Side-chain edits in a minibinder against an archaeal thioesterase

The target is a thioesterase from Archaea, or possibly one domain of it. The site is made mostly of loops, where exposed hydrophobic side chains lie among charged ones, many of them acidic.

Target sequence: MSTDVSDVSDDSDYDYEVELEVRLRDIDFMGHVNNATYATYLEQAREAFFRDALGVSLVDTGTVLVNLEIDYVRPIAADSDVTVAVDVPELGDSSLPLEYEIRADGRRAATASTVQVVRDPDTGDSVPLPDEWRSRIETHWE

Starting binder, 81 residues: SLIAAAERRAEEYRRIAEAYGPMLASGDPRIEALYLQYRAYTRIYRALVRLLKRAGSRGEQEAIVREFDEALAEMERQFAQ

This is the structural model for those sequences.
């Protein structure tokens, strides 16, 4: 066999995907999705991932977003099918990094990454990720 | 139907944008602006068609059209300023 390990190639495959609806209010007069909306798409994908993979609502988790990076590749036309792919590259002790690809009609429109940390609501200190999250992520991805 | 009406508007705008295509060679920025605007309207109305096709009832389609009219009016106000 070649060096192909399952479906993985030089470009990472993402295991989790969600389809999103382009809302009319997210469209600019040039017929594209507003650039600020890309971050909203990441949040929607994060919410879906937490629900499907972790069984919790994002707002109930006590996580804080501490980093967000978006690389814009091409505009999203208002009439596109939009999907967001999500991958968890490596869990930290207290941090949950996520990587994303926003696609419009199957073409890369953006790549992005976020890092969330879990904090103790009383002290503000970082605390370890729940053991259940590690277990579920391993089961969901494997 | 609401879907057919939206499809006709998208096609009308597409044809107008296409008519400006040969005129782009002039380099006139006013022509380019018109071309881009009619292409944008084509995309906006095609987005409406997609939403109308997903709707499960005429009532949902009518709600989508009301939302579309409001969104388009807002977009136009922002461009007027």
């Amino acid at each position: 066999m070649s060096t192909d390990v399952s479906d993985v190639s030089d470009d990472s495959d993402y295991d989790y995907e969600v389809e999103l609806e382009v809302r009319l209010r997210d469209i600019d007069f040039m017929g594209h999705v507003n650039n600020a909306t890309y971050a909203t798409y990441l949040e929607q994908a994060r919410e879906a991932f937490f629900r499907d993979a972790l069984g919790v609502s994002l707002v109930d988790t006590g996580t804080v977003l501490v980093n967000l990076e978006i690389d814009y590749v091409r505009p999203i036309a208002a009439d596109s099918d939009v999907t967001v792919a999500v991958d968890v590259p490596e869990l930290g002790d207290s941090s949950l990094p996520l990587e994303y690809e926003i696609r419009a009609d199957g073409r890369r429109a953006a790549t992005a990454s976020t890092v969330q940390v879990v904090r103790d609501p009383d002290t503000g200190d970082s605390v370890p990720l729940p053991d259940e999250w590690r277990s579920r992520i391993e089961t969901h991805w494997e | 139907s609401l879907i057919a009406a939206a499809e006709r508007r998208a096609e009308e705008y597409r044809r107008i944008a296409e008519a400006y295509g040969p005129m782009l060679a002039s380099g006139d920025p006013r022509i380019e602006a018109l071309y881009l605007q009619y292409r944008a309207y084509t995309r906006i109305y095609r987005a409406l068609v997609r939403l109308l096709k997903r709707a499960g009832s005429r009532g949902e389609q009518e709600a989508i059209v009301r939302e579309f009219d409001e969104a388009l009016a807002e977009m136009e106000r922002q461009f007027a300023q």

On the target, the site takes in strand residue E19, much of the stretch from E21 to H32, and the loop from A77 to D81. The binder faces it with helices 2 and 3. Every structure and binding outcome here is computed, and none has been measured. Each round edits the working design, meaning the best one so far, and is judged against it.

What does F79W do on binder helix 3? Predicted binding is reduced. The phenylalanine rests against target F29, whereas the tryptophan variant cannot be placed on the target reliably, leaving no new contacts to explain the result. The working design keeps F79.

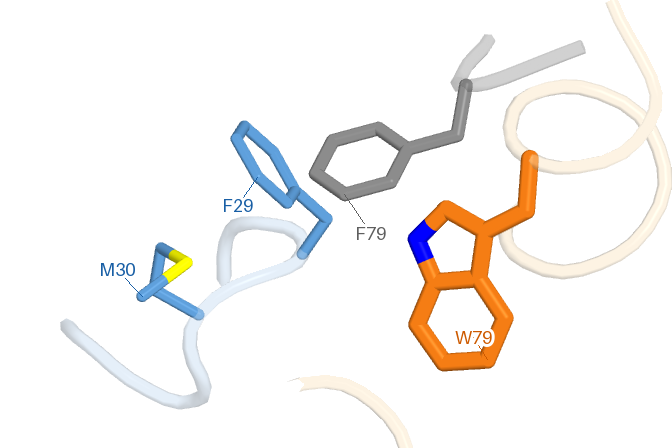
F79W beside target F29 and M30, with the old side chain in gray, the new one in orange and target residues in blue. Each close-up shows one of several predicted models, with close polar atoms joined by dashes; the discussion ignores those that don't recur across predictions.

How does A71Y, also on helix 3, fare? Predicted binding is essentially unchanged. The alanine only grazes target L24, while tyrosine lies against L24 and I27 and hydrogen-bonds to the I27 backbone. Binder M75 loses its own contact with I27, however, so the gain and loss may cancel. The edit is not kept.

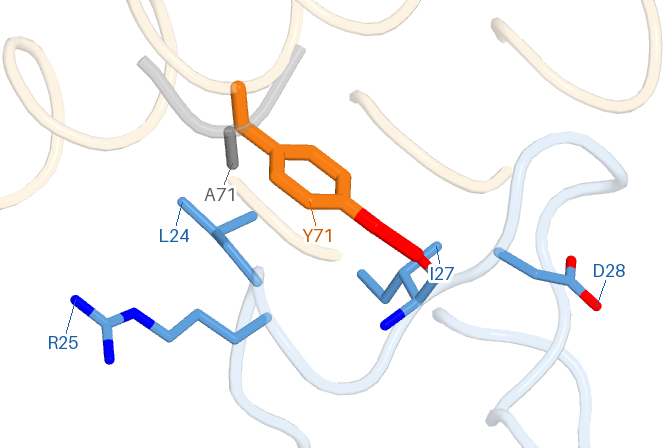
A71Y with target L24, R25, I27 and D28.

What follows from Q37W on helix 2? The variant is predicted to bind worse. The glutamine makes only glancing contact with target F29, and with tryptophan there the calculation finds no dependable bound arrangement. The contacts leave the cause open, and binder Q37 stays.

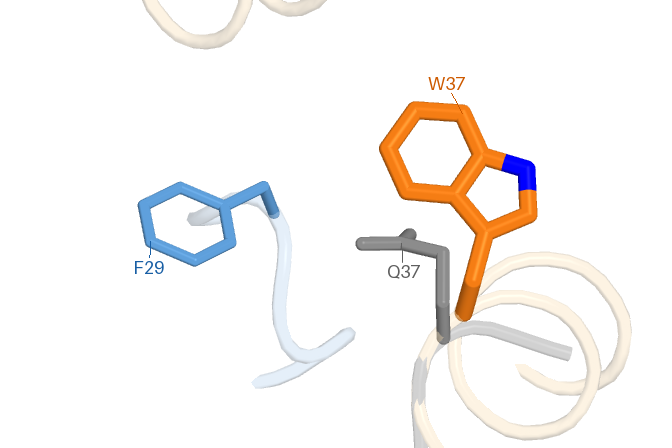
Q37W next to target F29.

How does the calculation treat A47R on helix 2? It strongly favors the edit. Alanine touches only target A78, but arginine reaches V22 and I27 and hydrogen-bonds to the backbone of A78 and S80. Elsewhere, binder Q78 meets target F29, while binder I44 leaves target G31, binder M75 leaves target I27, and binder E67 loses its salt bridge to target R25. Spanning the two target loops seems to outweigh those losses. A47R enters the working design.

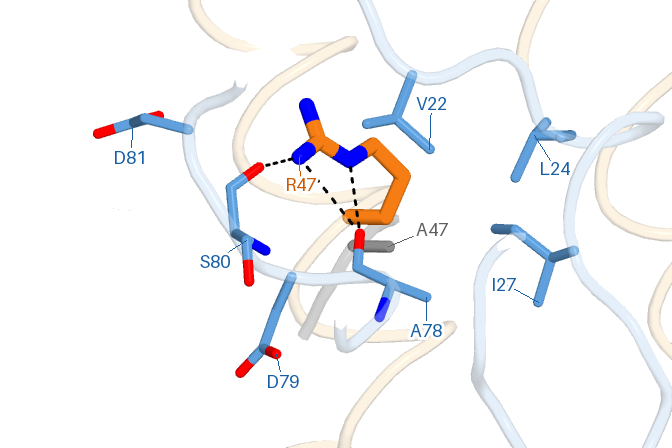
A47R among target V22, L24, I27 and A78 to D81.

What is the effect of F79L on helix 3? Computed binding goes down sharply. In the working design the phenylalanine now covers both target F29 and M30. Leucine reaches only F29, and binder Q78 and R43 lose contact with target F29 and G31 respectively, although binder I44 and M75 pick up target I27. A broad aromatic face probably covers this loop better than a smaller aliphatic group. The edit is dropped.

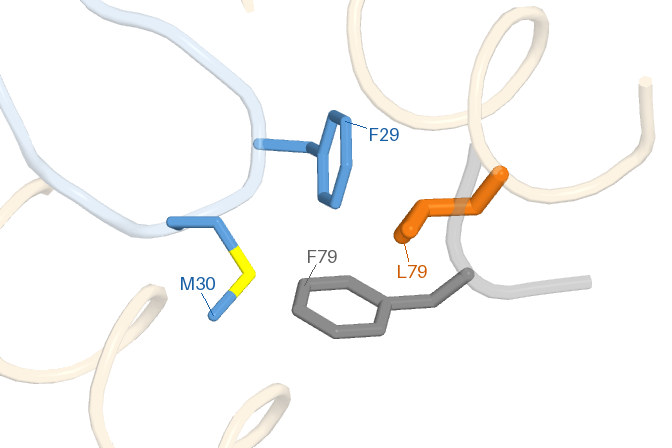
F79L with target F29 and M30.

Does M75I, a turn away on the same helix, change anything? The modelled interaction gets much weaker. Either side chain touches target F29, but with isoleucine present, binder F79 no longer meets target M30. Isoleucine branches close to the backbone and may fit less readily than flexible methionine, disturbing its neighbor. Binder M75 is retained.

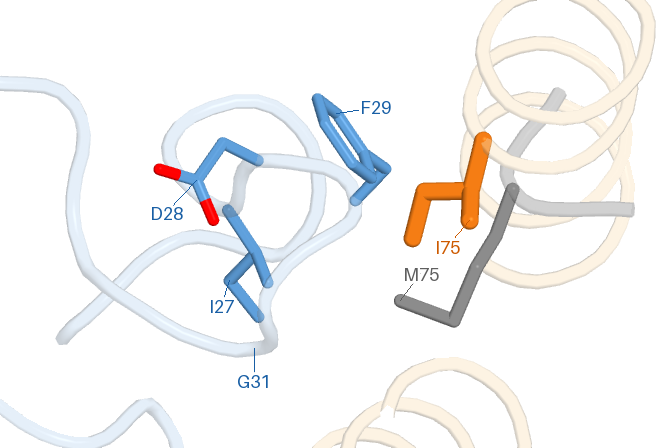
M75I near target I27, D28, F29 and G31.

What happens when R43Y and R47I are made together on helix 2? Predicted binding is greatly reduced. Binder R43 lies against target G31, A77 and D79 and hydrogen-bonds to H32, while binder R47 links target V22 and I27 with the backbone of A78 and S80. With both replaced, no trustworthy complex emerges. This round cannot divide the blame between the edits, and neither is kept.

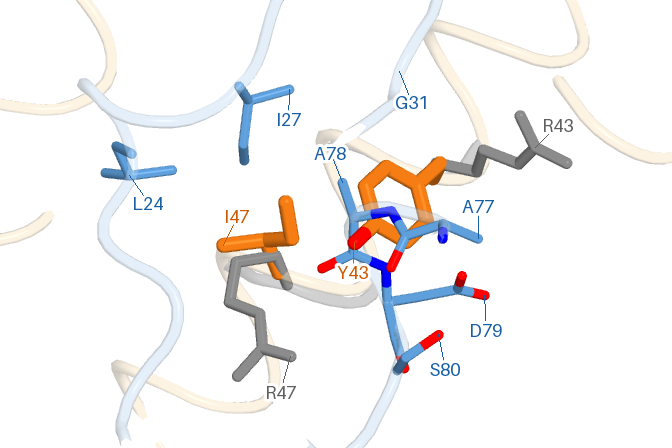
R43Y and R47I laid onto the earlier design's pose, with target L24, I27, G31 and A77 to S80.

How does F68H on helix 3 turn out? It is heavily disfavored by the calculation. The phenylalanine sits against target L24, and the histidine variant has no reliable placement on the target. A smaller, more polar ring is plausibly a poor partner for leucine. The working design stays as it is.

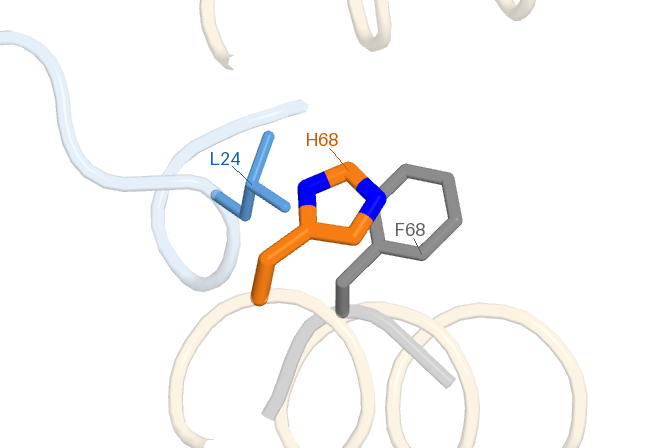
F68H beside target L24.

And what about F68L at the same position? This variant is also predicted to bind far worse. Leucine is hydrophobic, yet it only brushes target L24, where the ring makes firm contact. Binder F79 also loses target M30, and new contacts from binder I44, E67 and A71 to target I27, the R25 backbone and L24 do not compensate. Size and shape appear to matter here along with hydrophobicity, and binder F68 remains.

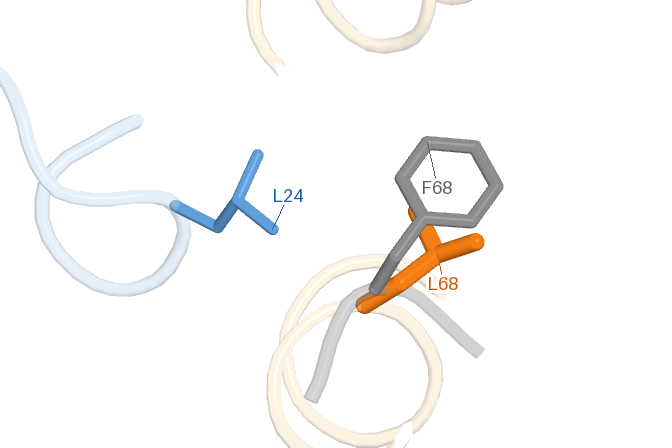
F68L beside target L24.

Where does A71V on helix 3 leave the design? Predicted binding is improved. Valine turns alanine's marginal touch on target L24 into real packing, and no other contacts change. Tyrosine also reaches L24 in its earlier round, but at a cost to a neighbor, which suggests that a compact side chain is enough to fill this gap. A71V is carried forward.

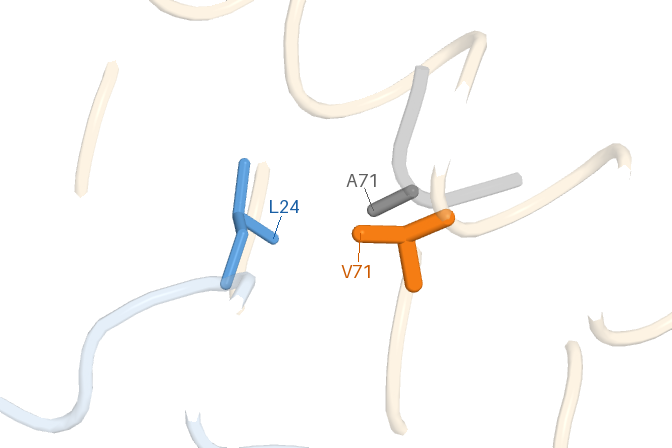
A71V with target L24.

What comes of R47Y on helix 2? Computed binding falls steeply. Arginine contacts target V22 and bonds to the backbone of A78 and S80. Tyrosine instead bonds to the backbone of V22 and L24, and lies against those residues, A78 and D79. Around it, binder R43 shifts from target D79 toward M30 and H32, binder I44 loses target L24, and binder R46 loses its salt bridge to target D79. The rigid ring may make its contacts at its neighbors' expense, and it is not adopted.

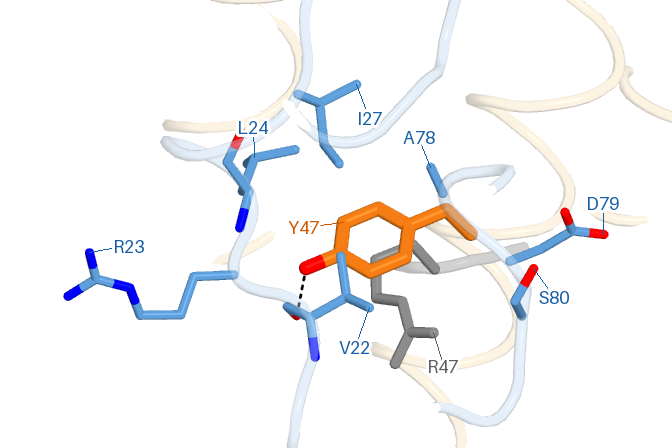
R47Y among target V22 to L24, I27 and A78 to S80.

How does the design respond to R43K on helix 2 with M75K on helix 3? The modelled interaction becomes far weaker. The variant has no convincing bound position, so only the old contacts offer clues. Lysine keeps the charge of binder R43 but lacks its flat guanidinium group, which may matter beside target G31 and H32. The other edit puts a charge where methionine meets the ring of target F29. Either or both could be responsible, and both are discarded.

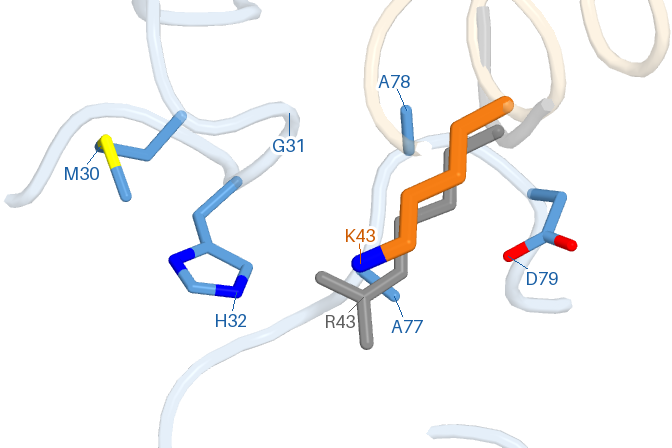
R43K with target M30 to H32 and A77 to D79.

What does R54L do on helix 2? Computed binding stays about level. The arginine's salt bridges to target E19 and E21 give way to simple packing of leucine against E21. Binder R47 and R50 then form their own salt bridges to E21, though R50 gives up a hydrogen bond to the backbone of target D79. The nearby arginines seem able to cover for the missing charge. The working design retains R54.

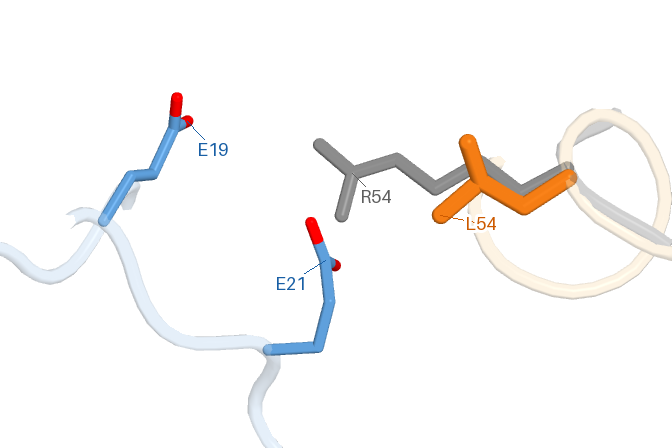
R54L next to target E19 and E21.

What results from pairing R47L on helix 2 with F79W on helix 3? Computed binding goes up. Leucine gives up the arginine's backbone hydrogen bonds but nestles among target V22, L24, I27 and A78, a hydrophobic cluster that suits it. Tryptophan keeps the phenylalanine's contacts with target F29 and M30 and adds a hydrogen bond to the F29 backbone. Binder R43 trades its contact with target D79 for a bond to the M30 backbone.

Both edits join the working design, and neither can take the credit alone. Since F79W by itself is disfavored in the starting design, its effect may depend on the surrounding residues.

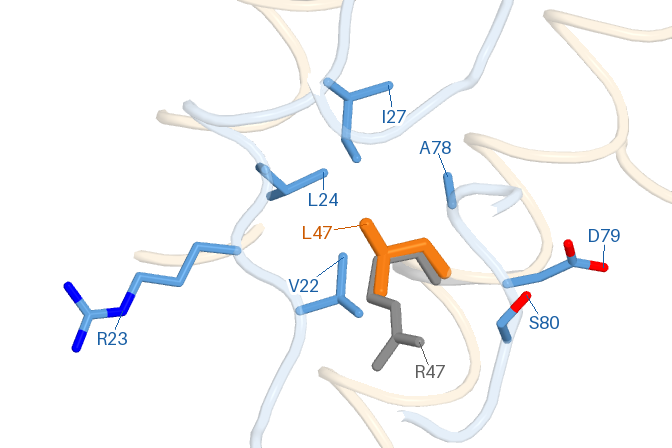
R47L among target V22 to L24, I27 and A78 to S80.

How do A40N and R50N, both on helix 2, perform together? The pair is strongly disfavored by the calculation. Binder N40 keeps alanine's contact with target M30 and adds a hydrogen bond to the F29 backbone. Binder N50, though, scarcely reaches target D79, whereas arginine bonds to the backbone of D79 and S80 and pairs with D81. Binder L36 also loses target M30, and binder R43 moves from target M30 and G31 to D79. Lost reach at position 50 and crowding at position 40 are both plausible causes. Neither edit is kept.

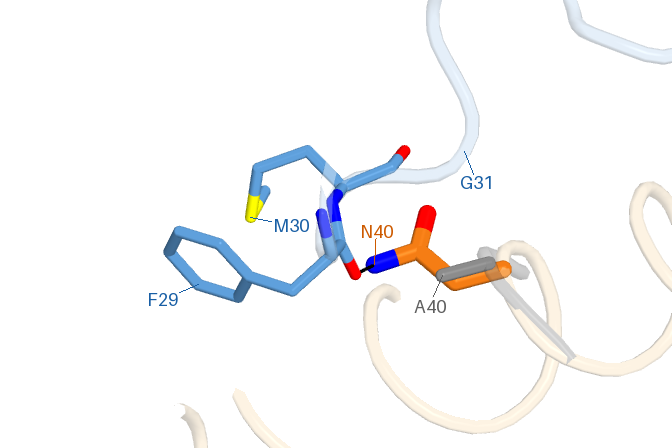
A40N near target F29, M30 and G31.

What is the outcome of L47F with R54M, again on helix 2? The variant is predicted to bind worse. Phenylalanine touches everything leucine does, plus target R23 and D79, while methionine abandons the salt bridges to target E19 and E21 and finds no lasting partner. Binder L51 loses target E21. As with R47Y, binder I44 loses target L24 and binder R46 loses its salt bridge to target D79, hinting that a ring at position 47 displaces its neighbors. The round does not isolate that effect, and both edits are set aside.

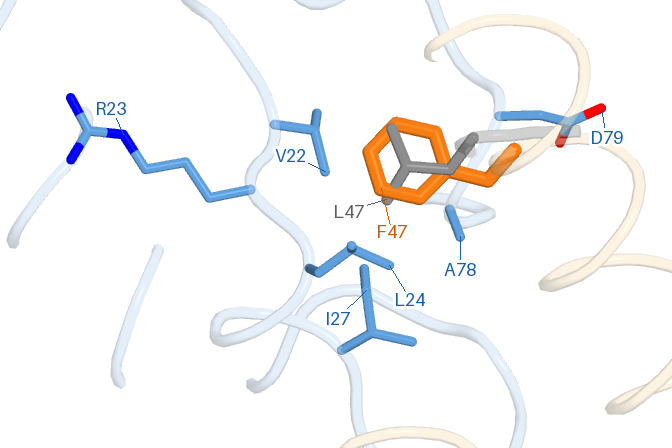
L47F among target V22 to L24, I27, A78 and D79.

How does F68L fare alongside Q78E on helix 3? Predicted binding is much reduced. Binder position 68 still touches target L24 and position 78 still touches target F29, so the contacts do not explain the drop. The earlier result for F68L alone makes it a suspect, though an added negative charge near an acidic target could contribute. Neither edit is adopted.

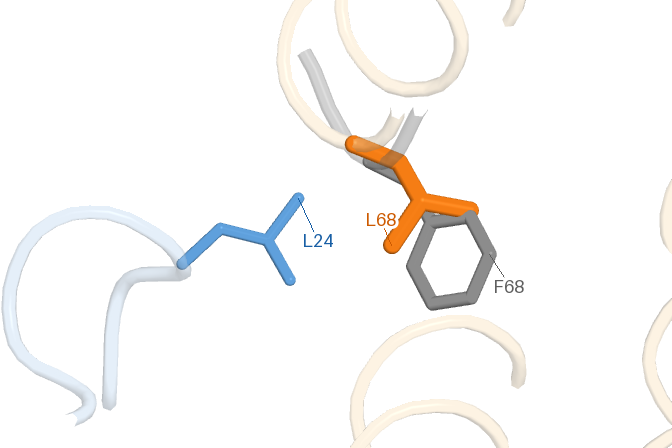
F68L with target L24.

The best design overall differs from the start by A47L, A71V and F79W, and it is predicted to bind far better, with a confidently modelled interface.

Final sequence: SLIAAAERRAEEYRRIAEAYGPMLASGDPRIEALYLQYRAYTRIYRLLVRLLKRAGSRGEQEAIVREFDEVLAEMERQWAQ

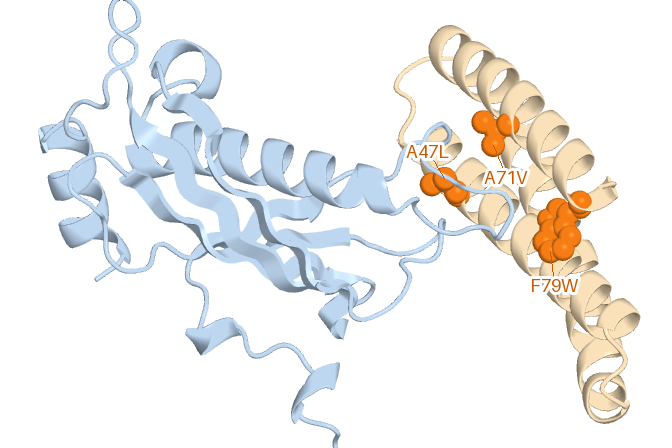
The whole final complex, with the target in pale blue, the binder in pale orange and the side chains that differ from the start as orange spheres.

For this target, the predictions favor a binder that covers two hydrophobic patches and lines them with long, positively charged side chains. At the patch formed by target V22, L24, I27 and A78, binder position 47 does best with a side chain that has reach but no ring: arginine is much preferred to alanine, and leucine serves in the best design, together with W79. Target L24 is best met by phenylalanine at binder position 68 and a compact valine at 71, supported by binder I44 and L51. At the other patch, target F29 and M30, the calculation favors methionine at binder position 75 and an aromatic residue at 79, with binder L36, A40 and Q78 alongside.

Among the polar contacts, the predictions favor keeping binder R43 against target M30 to H32 and binder R50 against target D79 to D81, although the evidence for both comes from paired edits. Binder R46 and E70 add salt bridges to target D79 and R25, while binder R54 can become leucine with little predicted change. The single edits to avoid in the binder are tryptophan at 37, tyrosine at 47, histidine or leucine at 68, isoleucine at 75 and leucine at 79. A side chain that gains contacts while its neighbors lose theirs may bring no predicted benefit, so each choice is best judged across the whole interface.